Engineering an antibody Fv against an ACT domain-containing protein

The target is an ACT domain-containing protein from an Actinomycetes bacterium, and the binder is an antibody Fv, a paired VH and VL. The site poses a mixed chemical problem. Its helices carry many acids (E35, D69, E72, D79, E82 and D83), and beside them lies a small, fairly flat patch made of A29, M30, S33 and G34. Next to that, the strand residues D38, V39 and T40 offer backbone groups as well as side chains. A binder has to answer the charge, cover the patch and satisfy the polar strand, all at once.

Structures and outcomes here are both computed: the verdicts come from predicted interfaces, and no affinity was measured. Residues are numbered sequentially along each chain, not by an antibody scheme.

Target sequence: MTIDPTASTTASVVEVYADDEVGRFARIAMILSGEGVDVTAARATTIGDRIVDVFYVQINGEKIEASEDVAELRHAIIDGLEDS
Starting VH and VL: VH: EVQLVESGGGLVQPKGSLKLSCAASGFTFSKSNMNWVRQAPGKGLEWVARILSKRFSSVTYYADSVKDRFTISRDDSQSMLYLQMNNLKTEDTAMYYCVRTSDFYWGQGTSVTVSS VL: DIQMTQSPASLSASVGETVTITCRASGNVGNSVAWFQQKQGKSPQLLVYNANSLADGVPSRFSGSGSGTQYSLKINSLQPEDFGSYYCQHVGRKYRTFGGGTKLEIK

In silico complex, binder last:
């Protein structure tokens, strides 16, 4: 899972490399929403032989640049997916 | 399955204190961010406080209406969320709910009445 | 702090009608808006997250929309089980703020 604040001029990009599981896309979106992260766009794509969920995100209309916000989101996704 | 069970509500006089509990089960509590939300009788919902998981040093946030009077805390070894309420006022009368952040899951609530 | 101004405060409608509840934010909240339903005597339940995403198990007659500062919850073809109270919420990183609520009653 990566968060790249330079991939877009208006949003940060969250890439999640995960097993193709029914409902995982919606679940990640809900975890982000529950943490107060604005999902402005999202899509699933294929890189090589893996499915990657790509989320375009903001906090209060801005890119996610603070290192503590990045760390919080990474762990919220990991922890939320493990509790399923 | 996920459960959140609030307890500790009751009748208390103004300027008194009360400690609410929320027992969590069916998930890894120490990894969850949690909230308290209240609802005065016949009124709308009001967010009260939030506490982050242990990984984030259990940082806390409070609504202005309760700041410096209420303390949210957690005991991860017992999977318990707490709300210590001090210097209670009649406007604190409400049903108090424990809410998990990641999926907006609500407990059943515990009732607090502040009355002289 | 973001304020959420919800309207109307109460609404009477008949089964089969379509209703819209609105919520206005005091500043740009993007898609960080949730909607909840509360039936009499019960805890609230999530209907919509991220402004327009339906929670699992919510009937498709519910929809959320909006951006910037203006948000709506629409209920098509009201059913008897839809009567109750509805709340919008700004889901902030630190703080959260509910709208004042809308009581939806049978006409």
């Amino acid at each position: 899972m990566t968060i790249d604040p330079t991939a877009s001029t208006t949003a940060s990009v969250v890439e999640v490399y995960a097993d193709d599981e029914v409902g995982r896309f919606a679940r990640i979106a809900m975890i982000l929403s529950g943490e107060g992260v604005d999902v402005t766009a999202a899509r699933a794509t294929t890189i090589g032989d893996r499915i990657v969920d790509v989320f375009y995100v903001q906090i209060n209309g801005e890119k996610i640049e603070a290192s503590e916000d990045v760390a919080e989101l990474r762990h919220a996704i990991i922890d939320g997916l493990e509790d399923s | 399955e996920v459960q959140l069970v609030e307890s500790g509500g009751g009748l208390v006089q103004p300027k008194g204190s009360l400690k609410l509990s929320c027992a969590a089960s069916g998930f890894t509590f120490s990894k969850s961010n949690m909230n308290w939300v209240r609802q005065a009788p016949g009124k709308g919902l009001e967010w009260v406080a939030r506490i982050l998981s242990k990984r984030f040093s259990s940082v806390t946030y409070y609504a202005d209406s309760v700041k410096d009077r209420f303390t949210i805390s957690r005991d991860d070894s017992q999977s318990m969320l707490y709300l210590q309420m001090n210097n209670l006022k009649t406007e604190d009368t409400a049903m108090y709910y424990c809410v998990r952040t990641s999926d907006f899951y609500w407990g059943q609530g515990t009732s607090v009445t502040v009355s002289s | 702090d973001i304020q959420m101004t919800q309207s109307p405060a109460s609404l009477s409608a008949s089964v089969g009608e379509t209703v819209t509840i609105t919520c206005r934010a005091s500043g740009n909240v993007g898609n960080s808006v949730a909607w909840f339903q509360q039936k009499q005597g019960k805890s609230p339940q999530l209907l919509v997250y991220n402004a327009n995403s339906l929670a699992d198990g919510v009937p498709s007659r519910f929809s959320g929309s909006g951006s910037g500062t203006q948000y709506s919850l629409k209920i098509n073809s009201l059913q008897p089980e839809d009567f109750g109270s509805y709340y919008c919420q700004h889901v902030g990183r630190k703080y959260r703020t509910f709208g004042g609520g809308t009581k939806l009653e049978i006409k």

In the starting model, VH faced mostly the acidic helices. T28 hydrogen-bonded to D83, K31 paired with E82, and R50 paired with E35. VL covered the rest: L46 and Y49 lay on the patch around M30, N31 and N50 reached the strand, and R93 sat among E35, D69 and E72. Each mutant below was built on the working design, meaning the best version up to that point.

The first mutant joined two swaps, VH T28E/VL N50R. With both in place, the target was predicted to be engaged worse than by the starting design, which stayed the working design. T28 had hydrogen-bonded to the target's D83 through backbone and side chain, and N50 had bonded with S33 and V39. Neither new side chain was placed with confidence, so its contacts can't be read. An acid facing D83 would probably be repelled, but the pair doesn't show which swap did the harm.

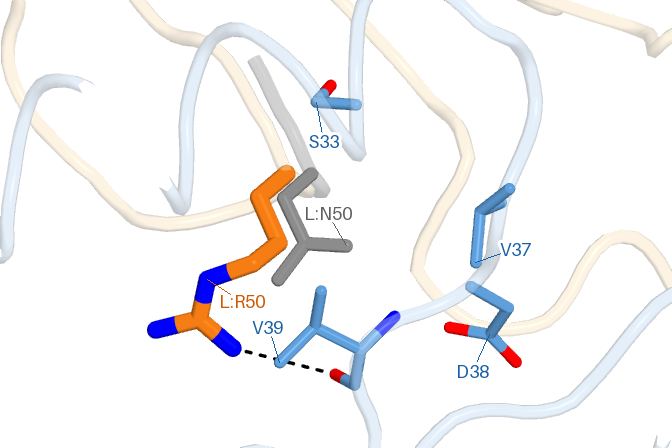
VL N50R in close-up, with the old side chain in gray, the new one in orange and target residues S33, V37, D38 and V39 in blue. Here and below, any dashes link polar atoms that lie close in one sampled model; only those that persist from model to model count as bonds in the text.

The next mutant carried VH L52K, and the predicted direction for binding was upward, so K52 joined the working design. L52, in CDR-H2, had made only marginal contact with the target's E72. Lysine formed a salt bridge there, and that exchange of an oily side chain for a positive one beside an acid probably accounts for the gain. It came despite the loss of some contacts elsewhere, including the salt bridge from VL R93 to E35.

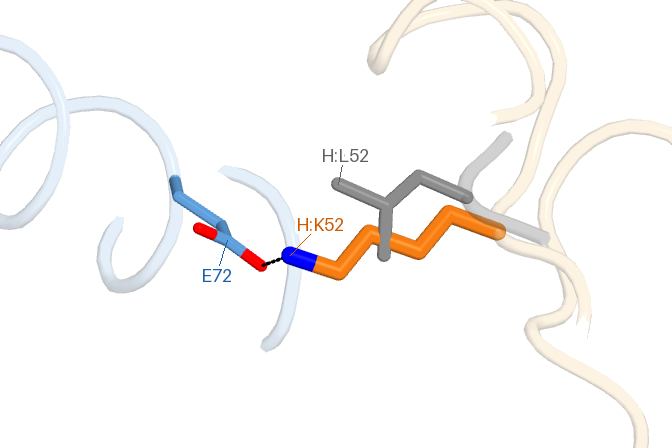
VH L52K in close-up, with target residue E72.

The mutant VH F27D/R55K followed, and the verdict was reduced predicted binding; neither swap was kept. F27 had packed against the target's D83, whereas D27 held no steady contact. K55 kept the salt bridge to D79 but gave up R55's packing and hydrogen bond to H75. T28 also lost its bonds to D83. Placing an acid near D83 likely hurt, though the two swaps weren't tested apart.

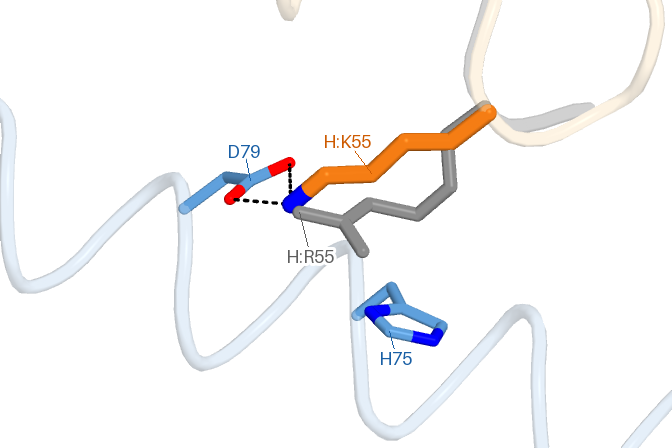
VH R55K in close-up, with target residues H75 and D79.

VL N31K came next, and as a result predicted affinity increased; K31 was carried forward. In the working design, N31 of CDR-L1 packed on the target's D38 and hydrogen-bonded to the backbone of V39. Lysine kept both contacts and added a hydrogen bond from its own backbone to D38. A positive side chain beside an acid is a reasonable match, although the model listed no salt bridge.

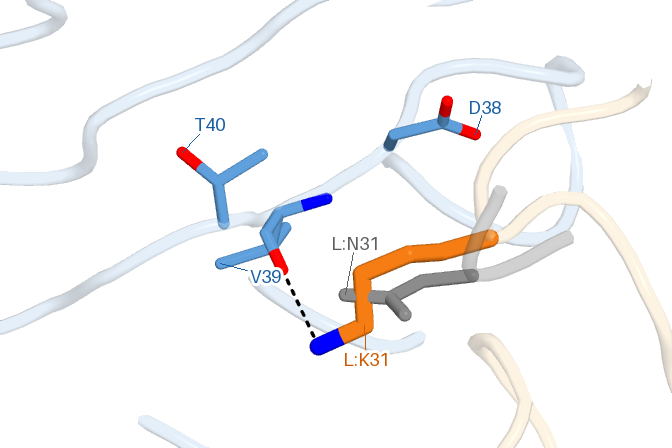
VL N31K in close-up, with target residues D38, V39 and T40.

With VH F104L, the binder plausibly bound the target worse, by prediction, and F104 was retained. This CDR-H3 phenylalanine had packed on M30 and G34. The smaller leucine held no steady contact, and neighboring contacts went too: VH T101 came away from G34 and VL L46 from M30. The likely reason is that leucine lacks the broad aromatic face that had covered the patch.

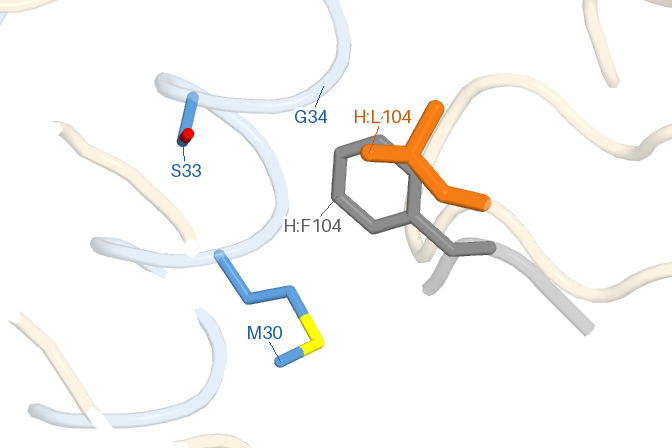
VH F104L in close-up, with target residues M30, S33 and G34.

The mutant VL G30S was predicted to be a much poorer binder than the working design, which stayed as it was. G30 had only grazed the target's D38, and S30 did little more, touching D38, N60 and G61 lightly. The visible cost was next door, where K31 lost both its packing and its backbone hydrogen bond to D38. Y49 gained a hydrogen bond to the backbone of A26, which evidently didn't compensate. Any side chain is bulkier than glycine's, so the swap may have disturbed the loop.

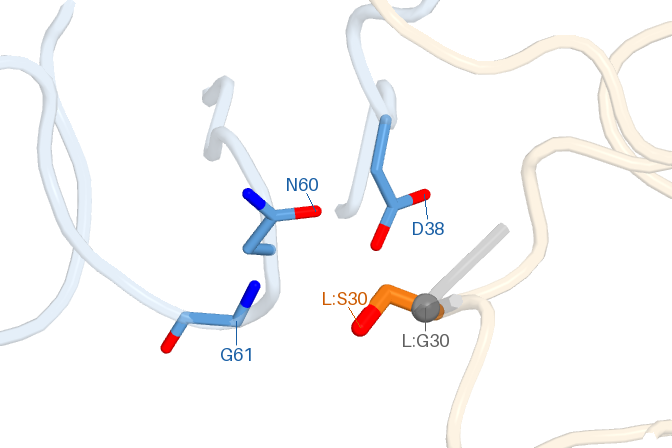
VL G30S in close-up, with target residues D38, N60 and G61.

With VL S32Y in place, the target was predicted to be engaged far worse than by the working design, and S32 stayed. That serine had hydrogen-bonded to the target's D38 through both its backbone and its side chain. The model gave no trustworthy position for the tyrosine, so what replaced those bonds is unknown. Tyrosine is much larger than serine, and crowding is a plausible cause.

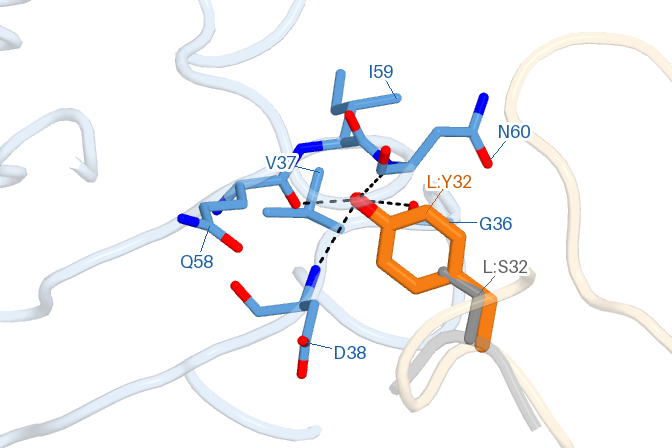
VL S32Y in close-up, with target residues G36, V37, D38, Q58, I59 and N60.

For VH T28S/VL N50R, the predicted direction for binding was downward, and neither swap was adopted. S28 kept the backbone hydrogen bond to D83 but lost the one from the side chain. R50 retained every listed contact of N50 with S33 and V39. Even so, K31 and S32 in VL lost contacts with D38. The larger, charged arginine may have disturbed its surroundings, but the pairing leaves the blame shared.

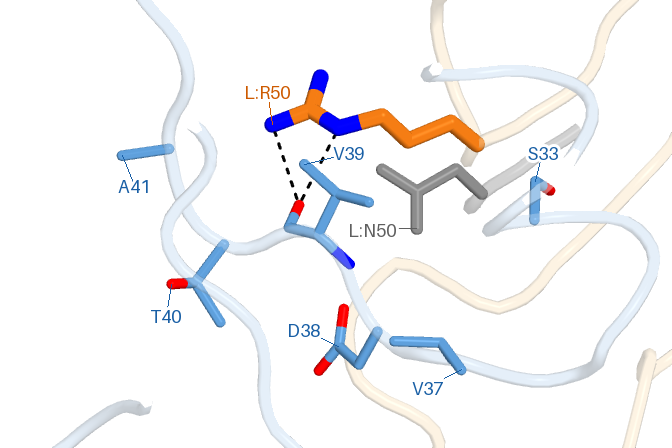
VL N50R in close-up, with target residues S33, V37, D38, V39, T40 and A41.

The verdict on VH N33V was essentially unchanged predicted binding, so the working design kept N33. The asparagine, in CDR-H1, had hydrogen-bonded to the target's E35, and valine, which has no polar group to offer, only brushed it. Other contacts shifted in both directions: VL R93 regained a salt bridge to E35, while VH R55 lost its own to D79. These changes may have offset one another.

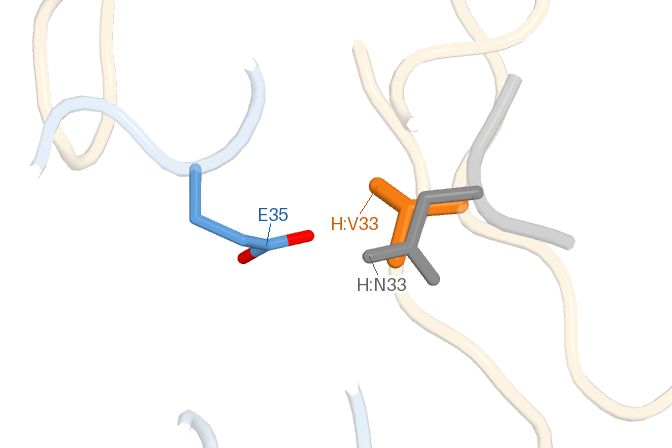
VH N33V in close-up, with target residue E35.

As a result of VH T28R, predicted affinity held at about the same level, and T28 stayed in the working design. R28 formed salt bridges with the target's E82 and D83 and kept the backbone hydrogen bond to D83, but the threonine's side-chain bond to D83 was gone. The positive charge suited these acids, yet the new contacts brought no predicted net gain. K31 already served E82, which may be part of the reason.

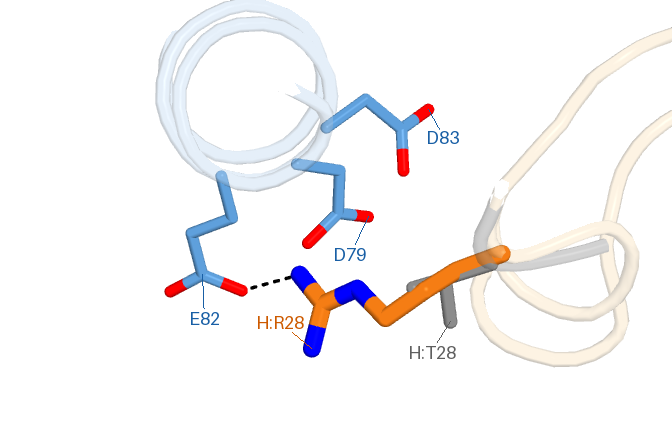
VH T28R in close-up, with target residues D79, E82 and D83.

With VH N33K/VL G92N, the binder plausibly bound the target better, by prediction, and both swaps entered the working design. K33 replaced N33's single hydrogen bond to E35 with salt bridges to E35 and E72. N92, in CDR-L3, touched E35 and G36 as lightly as G92 had. The contacts therefore point to the lysine, whose charge suits two acids, but G92N was never tried alone and its share is unknown.

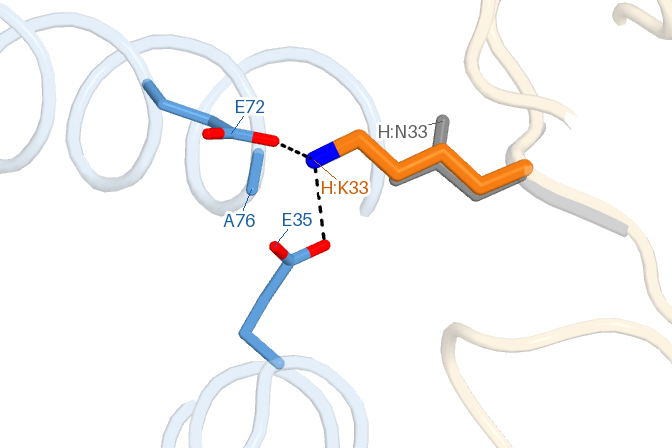
VH N33K in close-up, with target residues E35, E72 and A76.

The mutant VL N50I/V91N was likely a far poorer binder than the working design, again by prediction, and was set aside. N50 had bonded with S33 and V39, and V91 had packed on G34 and G36. Neither replacement was placed confidently. Isoleucine can't hydrogen-bond through its side chain, and asparagine is more polar than the valine it replaced, so both swaps run against the old contacts. Their separate effects can't be told.

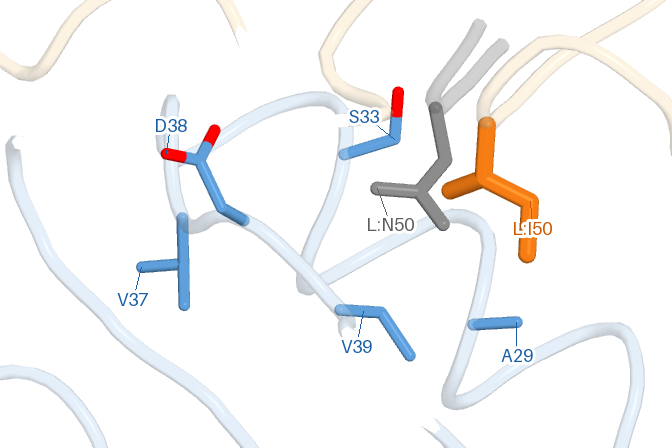
VL N50I in close-up, with target residues A29, S33, V37, D38 and V39.

With VL R93F in place, the target was predicted to be engaged worse than by the working design, so R93 remained. The arginine had paired with E35, D69 and E72 and hydrogen-bonded to the backbone of E35. Phenylalanine packed on I59 and E72 but could replace none of those polar contacts. VH R50 picked up a salt bridge to E35, apparently too little to make up for the lost charge.

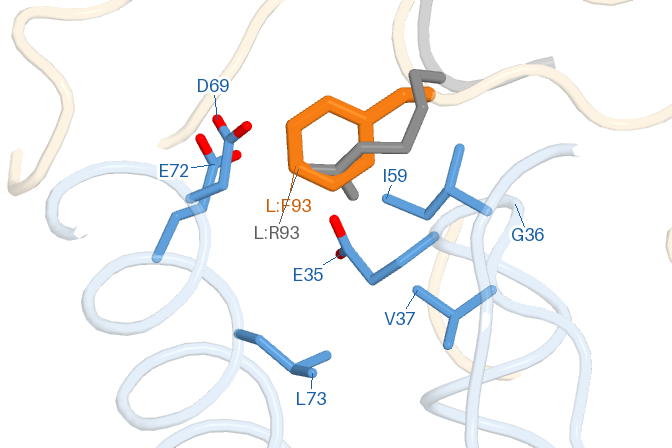
VL R93F in close-up, with target residues E35, G36, V37, I59, D69, E72 and L73.

For VL N50H, the predicted direction for binding was again downward, and N50 was kept. On paper H50 looked well placed: it kept the contacts with S33 and V39, packed on D38 as well, and added a hydrogen bond to the backbone of V37. The only listed loss was R93's packing on G36. The contacts don't explain this result.

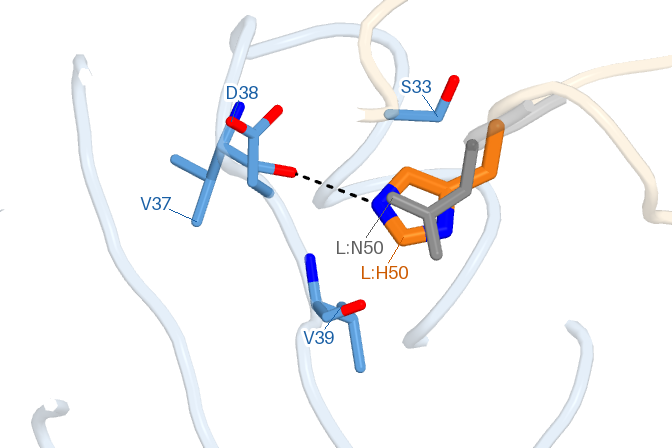
VL N50H in close-up, with target residues S33, V37, D38 and V39.

The verdict on VL Y49N was strongly reduced predicted binding, and the working design was unchanged. Y49 is a framework residue that packed on the target's A29, M30 and S33 and hydrogen-bonded to the backbone of A26. N49 still touched M30 and S33, and gained a hydrogen bond to S33, but lost A26 and A29. The smaller, non-aromatic side chain probably covered the patch poorly.

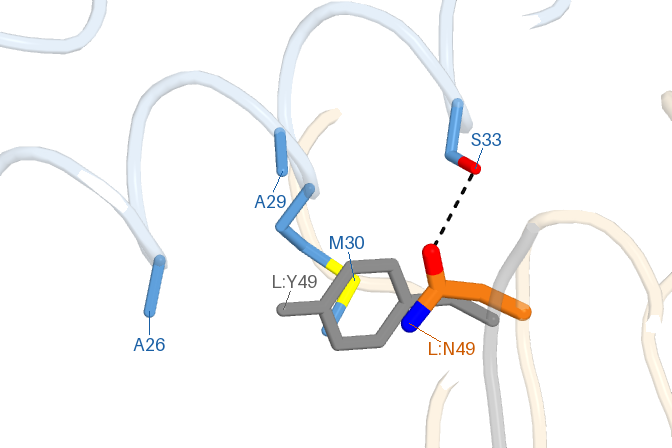
VL Y49N in close-up, with target residues A26, A29, M30 and S33.

As a result of VL Y49T, predicted affinity decreased sharply, and Y49 stayed. Threonine also kept M30 and S33 while losing A26 and A29, and N50 lost its backbone hydrogen bond to S33. As with asparagine, the likely deficit is the missing aromatic ring.

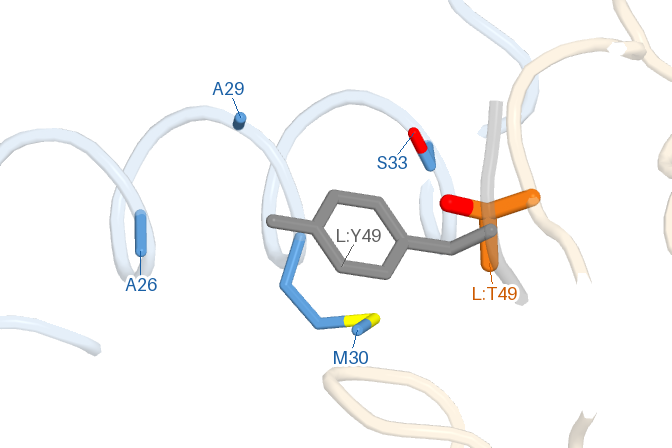
VL Y49T in close-up, with target residues A26, A29, M30 and S33.

The overall best is therefore the starting Fv with VH N33K and L52K and VL N31K and G92N. It was predicted to bind far better than the start, with moderate confidence in the modelled interface.

Final VH and VL: VH: EVQLVESGGGLVQPKGSLKLSCAASGFTFSKSKMNWVRQAPGKGLEWVARIKSKRFSSVTYYADSVKDRFTISRDDSQSMLYLQMNNLKTEDTAMYYCVRTSDFYWGQGTSVTVSS VL: DIQMTQSPASLSASVGETVTITCRASGNVGKSVAWFQQKQGKSPQLLVYNANSLADGVPSRFSGSGSGTQYSLKINSLQPEDFGSYYCQHVNRKYRTFGGGTKLEIK

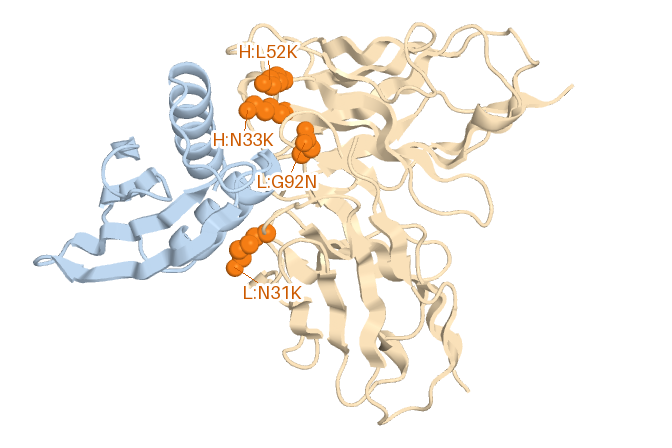
The whole final complex, with the target in pale blue, the binder in pale orange and the side chains that differ from the start as orange spheres.

Taken together, the predictions favor a binder that meets this target's acids with positive side chains and keeps an aromatic cover on the patch. In VH, lysine at 52 suits E72, and lysine at 33 appears to suit E35 and E72, though it was tested only alongside VL G92N. In VL, lysine at 31 suits the surroundings of D38, and arginine at 93 should stay to serve E35, D69 and E72. More charge isn't always a gain, since arginine at VH 28 made no clear difference.

The patch around M30 wants F104 in VH and Y49 in VL, and smaller side chains at either position were predicted to cost binding. Near the strand, G30 and S32 in VL are best left small. N50 is best left alone: histidine did worse by itself, and arginine and isoleucine did worse in company with other swaps. An acid facing D83 is a poor bet on charge grounds, although the mutants that tried one, at VH 27 or 28, each carried a second swap.